# A nanobody interface on an R3H domain-containing protein

The target is an R3H domain-containing protein from Acidobacteriota, or possibly one domain of it. Its site is a largely helical surface bordered by loops, where hydrophobic side chains lie among charged ones.

Target sequence: MSNAKKYTVEAYGPRIEQFLGDLVAKAGLELGFTVTPGVSLHPEIENPELMVKFTGKDIDMLLENRAELMLALEHLTLELLRVPSEEHSLVCFDANDYRLLRMEELRLSALAAAERVKKTGEPFRFSPMTSRERRIVHMALRGETELTSESFGTGPTRQVVIYLAGQPKPNIPLLPAPPPRRPFGAPPTERSRDERGDRDRRDRGPRRGPRPRRDE

Starting nanobody (VHH), numbered sequentially along the chain: EVQLVESGGGLVQAGGSLRLFCAASGFIFDLRNMAWLRQAPGKRREWVADIRIDGSTNYADSVKDRFTISRDNAKNTVSLQMNSLKPEDTAIYFCARRMNINIPLTPDNLWLLDYWGQGTQVTVSS

Computed backbone of the complex, before any changes:
Amino acid sequence: MSNAKKYTVEAYGPRIEQFLGDLVAKAGLELGFTVTPGVSLHPEIENPELMVKFTGKDIDMLLENRAELMLALEHLTLELLRVPSEEHSLVCFDANDYRLLRMEELRLSALAAAERVKKTGEPFRFSPMTSRERRIVHMALRGETELTSESFGTGPTRQVVIYLAGQPKPNIPLLPAPPPRRPFGAPPTERSRDERGDRDRRDRGPRRGPRPRRDE
Amino acid sequence: EVQLVESGGGLVQAGGSLRLFCAASGFIFDLRNMAWLRQAPGKRREWVADIRIDGSTNYADSVKDRFTISRDNAKNTVSLQMNSLKPEDTAIYFCARRMNINIPLTPDNLWLLDYWGQGTQVTVSS
Repeated sequence: MSNAKKYTVEAYGPRIEQFLGDLVAKAGLELGFTVTPGVSLHPEIENPELMVKFTGKDIDMLLENRAELMLALEHLTLELLRVPSEEHSLVCFDANDYRLLRMEELRLSALAAAERVKKTGEPFRFSPMTSRERRIVHMALRGETELTSESFGTGPTRQVVIYLAGQPKPNIPLLPAPPPRRPFGAPPTERSRDERGDRDRRDRGPRRGPRPRRDE
Repeated sequence: EVQLVESGGGLVQAGGSLRLFCAASGFIFDLRNMAWLRQAPGKRREWVADIRIDGSTNYADSVKDRFTISRDNAKNTVSLQMNSLKPEDTAIYFCARRMNINIPLTPDNLWLLDYWGQGTQVTVSS
């Protein structure tokens, strides 16, 4: 007798394998993958029931630009499986321990930024990041009683700001709207850095029970 | 709004020298590892050099002893001094910001680079 997991290899593995296998083959990518039961290495961050782990020579395509392709495939797979948005963290994709490495990088960056804020008194604003990544930053700072960390903005522009506790909430200008997305196959303009590097920020909106309150 | 803006590219004769610069903004520069990449026509991007926050450096074998990466934290710049240039060094050179972890860059882990600039063209004529 146990609490049965909803997302098991037996129940979901064959559909995942067919979808990803077909996609990888049709794209001509040198990638393999396995579907395995999830492992909760950091239960305060996530408790996956199912993991899809990629291997192969084309992993750099999956992981470049902060894992943009891997996270897009994750989202498409979750939509194919009709996973409710509040359960998306139960099915996770990974390659080369990217999820662990990104978590450690964010923790180090958060602690370094915290020391800078305590030393200078000036607020620090992180680049926009996913809801998982914002949670990692907030958790890394939970013992910092001299600081407040808050998320500002919406959707792809949502970013964490840290500042000294007891100070007025900083006036954080909203990020400009991202430039229009380039249609697939369209050539980049010869001069526009804004258009060339403008890809969706992997923040697809929080998937939690209580909705985060925006400060407006 | 991470921005990396490269400059200093141009046309140079084989055996000559060129110095590239990268101006960085939108992040705490002295707390980030940085790198240079290049991409020759019709080829995949390749790693050239990196420099960590402690000042330590690493180089691809093809440029070792000819190129020197350096940083100036007061000016938020990364530089690449390129000496003894060869026609094979012809490429677009990109400045990149690195994930802040203790894994050395190799040709197989360029996904550790999370932001790149637009690049600057270097052309080495024979």

The binder's CDR1 initially meets target Glu105, Ala112, Arg116 and Phe124, while CDR3 covers a region including target Leu63, Arg66, Tyr98 and Leu101. All structures and binding effects described here are computed, and experiments might tell a different story. Each variant is compared with the parent sequence, meaning the best design up to that point.

## CDR1 and CDR3 along the helical surface

Arg32Thr shortens a CDR1 residue that forms a salt bridge with target Glu105. The mutation is disfavored by the calculation. Threonine makes no lasting contact and the binder shifts, suggesting that this position needs a side chain long enough to reach the helix.

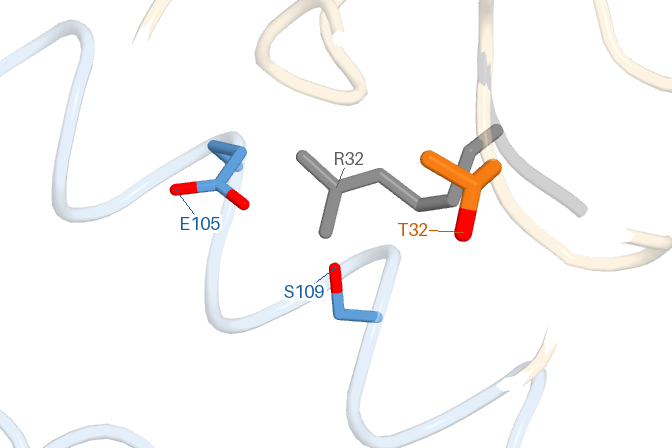
Arg32Thr near target Glu105 and Ser109, with the old side chain gray, the new one orange and target residues blue. Dashes in these pictures mark polar contacts in a single prediction; only those that persist from model to model count as bonds in the text.

Asp30Trp/Ile101Phe/Asp114Ala alters both loops. Binder Asp30 pairs with target Arg116, Ile101 rests against target Leu101 and Glu105, and the Asp114 backbone hydrogen-bonds to target Arg66. The modelled interaction gets much weaker. No reliable binding arrangement emerges, so the contacts cannot apportion the loss.

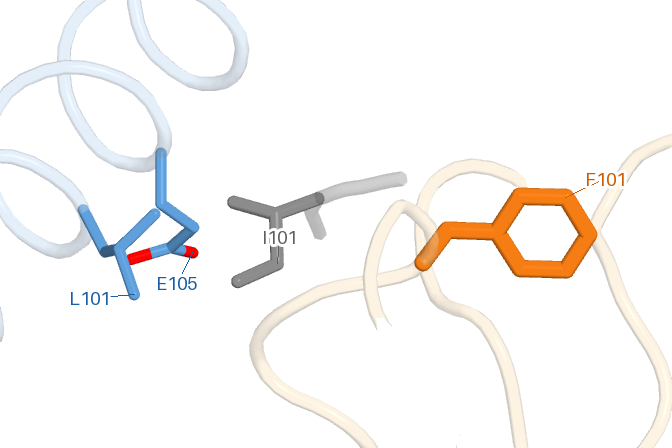
Ile101Phe, superimposed on the parent pose, beside target Leu101 and Glu105.

In Gly26Gln/Leu31Met/Trp111Ser, the original CDR1 glycine has no steady partner and the leucine touches target Ala112. The CDR3 tryptophan spans target Asp60, Leu63, Asn96, Tyr98 and Leu101. The combination is expected to hurt greatly, and the binder cannot be placed with confidence. Losing the broad indole ring is a plausible cause, although this variant does not isolate it.

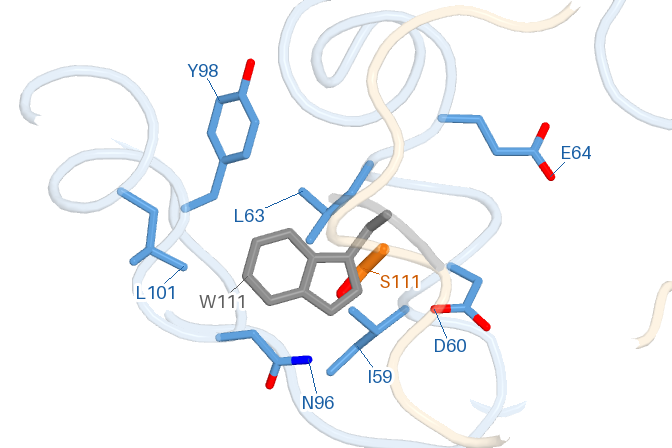
Trp111Ser among target residues including Asp60, Leu63, Asn96, Tyr98 and Leu101.

Asp30Tyr changes only the CDR1 partner of target Arg116. It is predicted to destabilize the complex severely, leaving the pose uncertain. Tyrosine removes the complementary charge, but an aromatic ring may also simply fit poorly here.

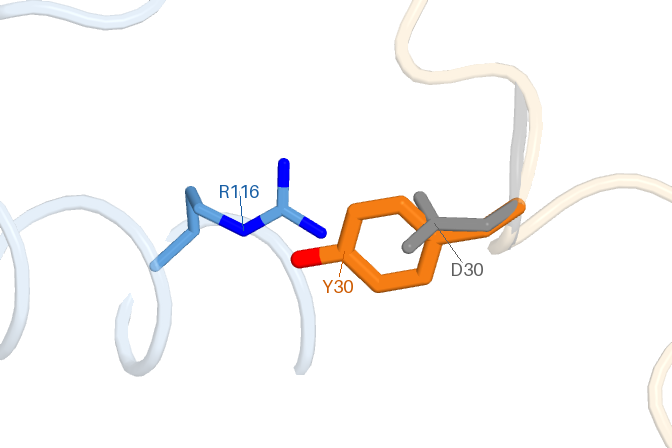
Asp30Tyr, superimposed on the parent pose, beside target Arg116.

## CDR2 and the surroundings of target Glu105

Arg52Ser replaces a CDR2 arginine that has no persistent contact with the target. The calculation favors it, and it enters the parent sequence. Serine makes no steady contact either. The binder shifts, but direct contacts do not explain the gain.

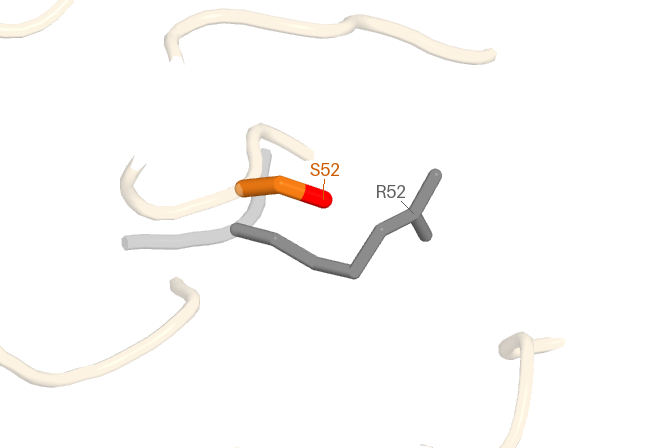
Arg52Ser, with no target residue near enough to be drawn.

Asp114Ala, now alone, removes a CDR3 carboxylate close to the like-charged target Glu105, from a residue that lies against target Arg66 and hydrogen-bonds to it through the backbone. The variant is strongly disfavored by the calculation. Alanine only grazes target Asn65, and binder Val2, Arg32 and Tyr115 lose contacts with target Ser127, Ser109 and Arg66, respectively. Aspartate may support a local geometry worth more than any relief of repulsion.

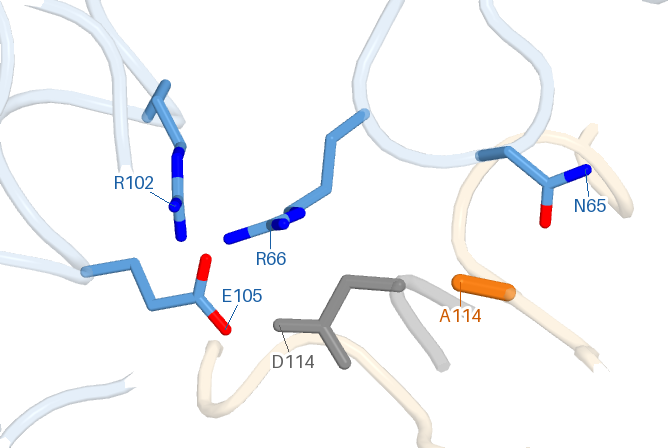
Asp114Ala with target Asn65, Arg66, Arg102 and Glu105.

Arg32Tyr replaces the CDR1 arginine, which at this stage pairs with target Glu105 and hydrogen-bonds to target Ser109. The modelled interaction gets stronger, and tyrosine is carried forward. It hydrogen-bonds to both partners, so reach and hydrogen bonding appear to matter more than positive charge. The shifted pose gives up the salt bridges from binder Asp30 to target Arg116 and from binder Arg45 to target Glu64, implying that neither is indispensable.

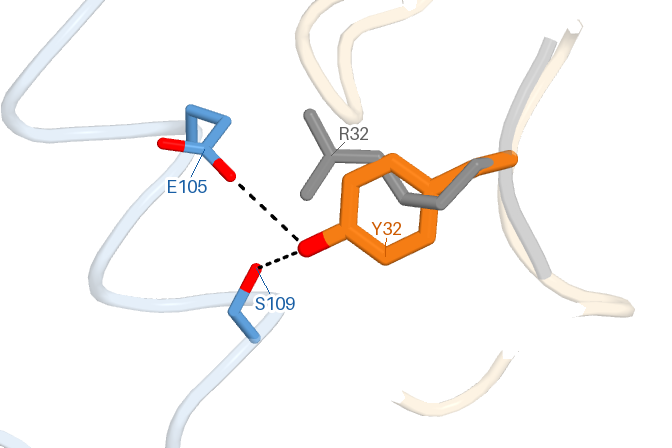
Arg32Tyr beside target Glu105 and Ser109.

## CDR3 near target Asp60 and Leu63

Trp111Val puts a small branched side chain in place of the ring covering target Asp60, Leu63, Asn96, Tyr98 and Leu101. A large destabilization is predicted. Valine reaches only Leu63 and Asn96 of that patch, and binder Asp114 loses its hydrogen bond to target Arg66. Hydrophobicity without breadth seems insufficient.

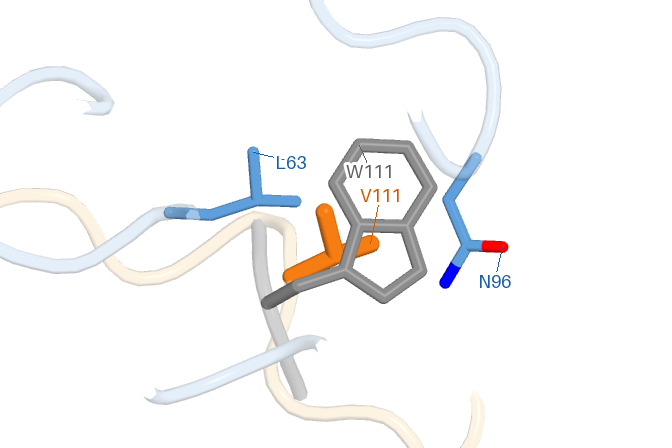
Trp111Val beside target Leu63 and Asn96, with the parent superimposed on the new pose.

Asp108Ser neutralizes a CDR3 residue that only brushes target Asp60. The calculation is essentially indifferent, and the parent sequence stands. Serine has no steady partner, and a new contact between binder Glu1 and target Leu175 brings no evident benefit.

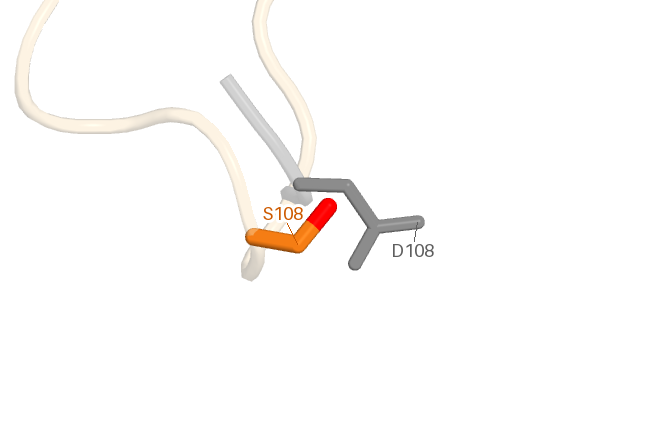
Asp108Ser, with no target residue within drawing distance.

Asp108Arg reverses the same charge near target Asp60. The modelled interaction stays about as strong, so aspartate is retained. Arginine forms no lasting salt bridge, which suggests that the position is too peripheral for its charge to matter.

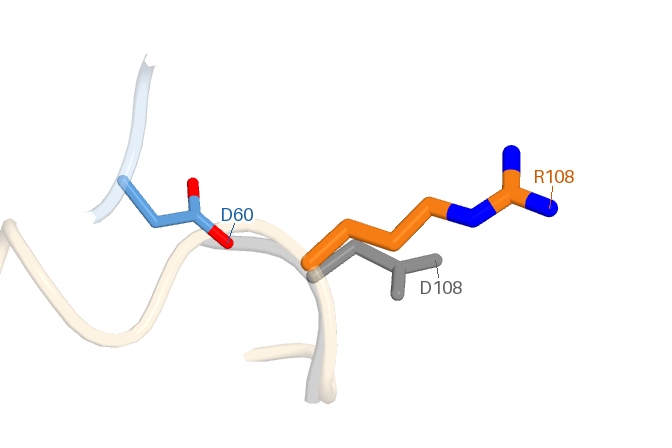
Asp108Arg with target Asp60.

## CDR3 and the target's charged residues

Arg97Tyr changes a residue at the base of CDR3 that pairs with target Glu105 while lying near the positive target Arg102. This mutation is expected to hurt considerably. Tyrosine scarcely reaches target Arg66, and binder Met99, Asp114 and Tyr115 all lose contacts, although framework Arg45 finds target Phe184. The salt bridge probably helps seat CDR3.

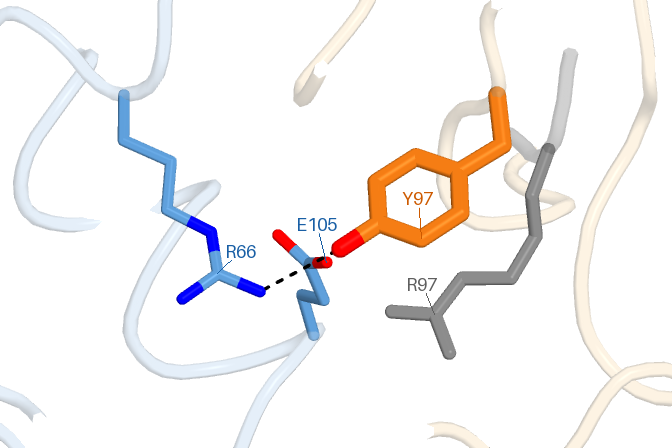
Arg97Tyr with target Arg66 and Glu105.

Asp114Glu adds a methylene to the residue whose backbone bonds to target Arg66. The calculation disfavors it heavily. Glutamate touches Arg66 and gains a salt bridge to target Arg102, but it loses the backbone hydrogen bond and remains near target Glu105. Taken with the alanine result, this suggests that the position depends on aspartate's particular geometry.

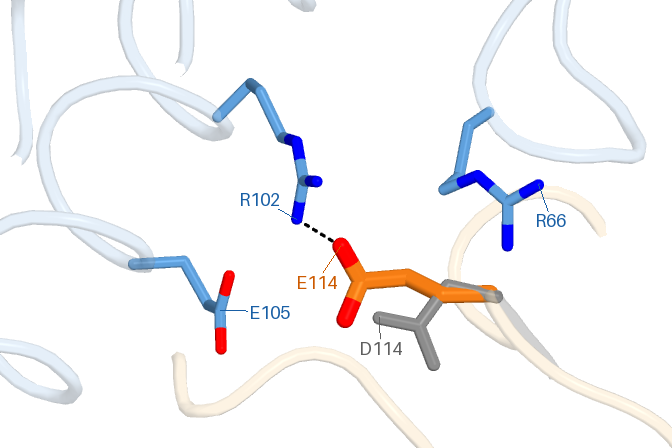
Asp114Glu with target Arg66, Arg102 and Glu105.

Gly26Ile/Asp114Glu/Tyr115Arg combines that mutation with changes to a glycine skimming target Phe124 and Arg125 and a tyrosine resting on target Arg66. The complex is predicted to be far less stable. Binder Ile26 meets target Leu175, Glu114 pairs with target Arg66, and the Arg115 backbone bonds to target Asn65. Binder Asp30 and Arg45 regain their salt bridges, but Val2, Tyr32 and position 114 each lose a hydrogen bond. Added ion pairs apparently cannot compensate for the altered seating.

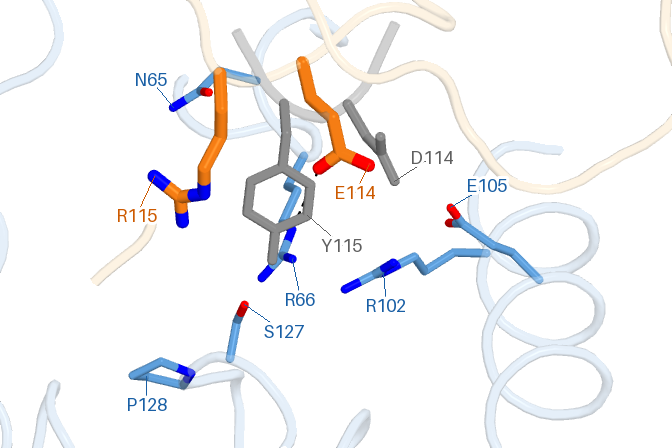
Asp114Glu/Tyr115Arg among target residues including Asn65, Arg66, Arg102 and Glu105.

Trp111Arg places a flexible cation where the indole covers target Asp60 and the adjoining, largely hydrophobic patch. The modelled interaction weakens sharply. Arginine forms a salt bridge with Asp60 but leaves the rest of the patch, and binder Asp114 again loses its backbone bond. As with valine, the likely deficit is broad packing.

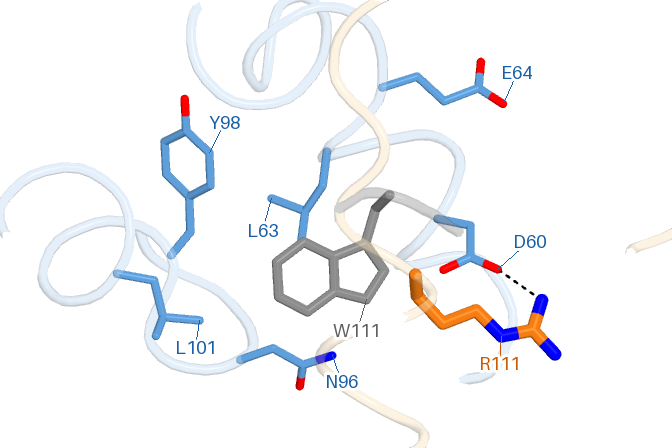
Trp111Arg with target Asp60, Leu63, Glu64, Asn96, Tyr98 and Leu101.

## The helical face from target Tyr98 to Arg116

Arg98Gln/Asn100Phe/Ile101Pro remodels part of CDR3. Binder Arg98 has no steady contact, Asn100 touches target Glu105, and Ile101 lies against target Leu101 and Glu105. Together the mutations are predicted to stabilize the complex, and all are kept. Binder Phe100 spreads across target Tyr98, Leu101, Arg102 and Glu105, while the glutamine and proline make no lasting contact. Binder Met99 and Trp111 give up some packing as Leu31 and Tyr32 gain some. The phenyl ring may bury more surface and proline may stiffen the loop, but their contributions are not separated.

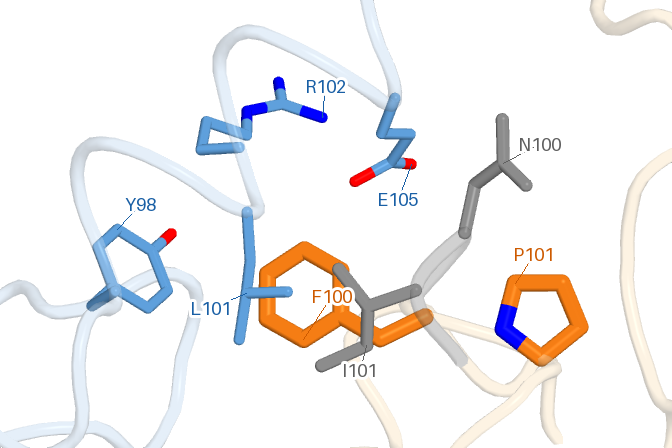
Asn100Phe/Ile101Pro with target Tyr98, Leu101, Arg102 and Glu105, the parent superimposed on the new pose.

Ile28Gln/Tyr32Ala/Tyr115Asp replaces an isoleucine nestled against target Ala112, Ala113, Arg116 and Phe124, the tyrosine bonded to target Glu105 and Ser109, and the tyrosine on target Arg66. The calculation strongly disfavors the variant and yields no dependable pose. Lost nonpolar packing and lost hydrogen bonds could both contribute.

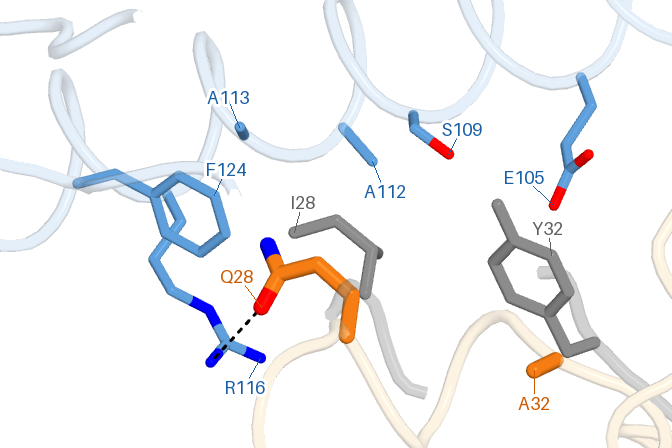
Ile28Gln/Tyr32Ala with target Glu105, Ser109, Ala112, Ala113, Arg116 and Phe124.

## The interface as a whole

The best design carries Arg32Tyr/Arg52Ser/Arg98Gln/Asn100Phe/Ile101Pro. The calculation favors it greatly over the starting nanobody, and its interface is predicted with confidence.

Final sequence: EVQLVESGGGLVQAGGSLRLFCAASGFIFDLYNMAWLRQAPGKRREWVADISIDGSTNYADSVKDRFTISRDNAKNTVSLQMNSLKPEDTAIYFCARQMFPNIPLTPDNLWLLDYWGQGTQVTVSS

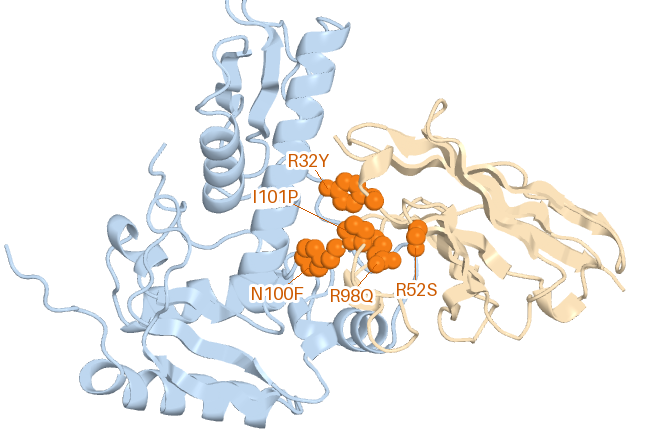
The final complex, with the target pale blue, the binder pale orange and side chains that differ from the start as orange spheres.

The predictions favor a binder with broad aromatic side chains in CDR3: Trp111 over target Asp60, Leu63, Glu64 and Tyr98, and Phe100, tested only alongside Gln98 and Pro101, on the helical face. In CDR1, they favor a long hydrogen-bonding residue, Tyr32, facing target Glu105 and Ser109, and they retain nonpolar Ile28 near target Ala112 and Phe124. At the base of CDR3, positive Arg97 pairs with target Glu105, while short Asp114 and aromatic Tyr115 hold target Arg66. Away from steady contact, serine is preferred to arginine at binder position 52, and position 108 tolerates either charge.

The changes to avoid, by these predictions, are threonine at binder position 32, tyrosine at 30 or 97, loss of the ring at 111, and either shortening or lengthening Asp114. A new salt bridge is not expected to help when it costs broad packing or the backbone hydrogen bond to target Arg66.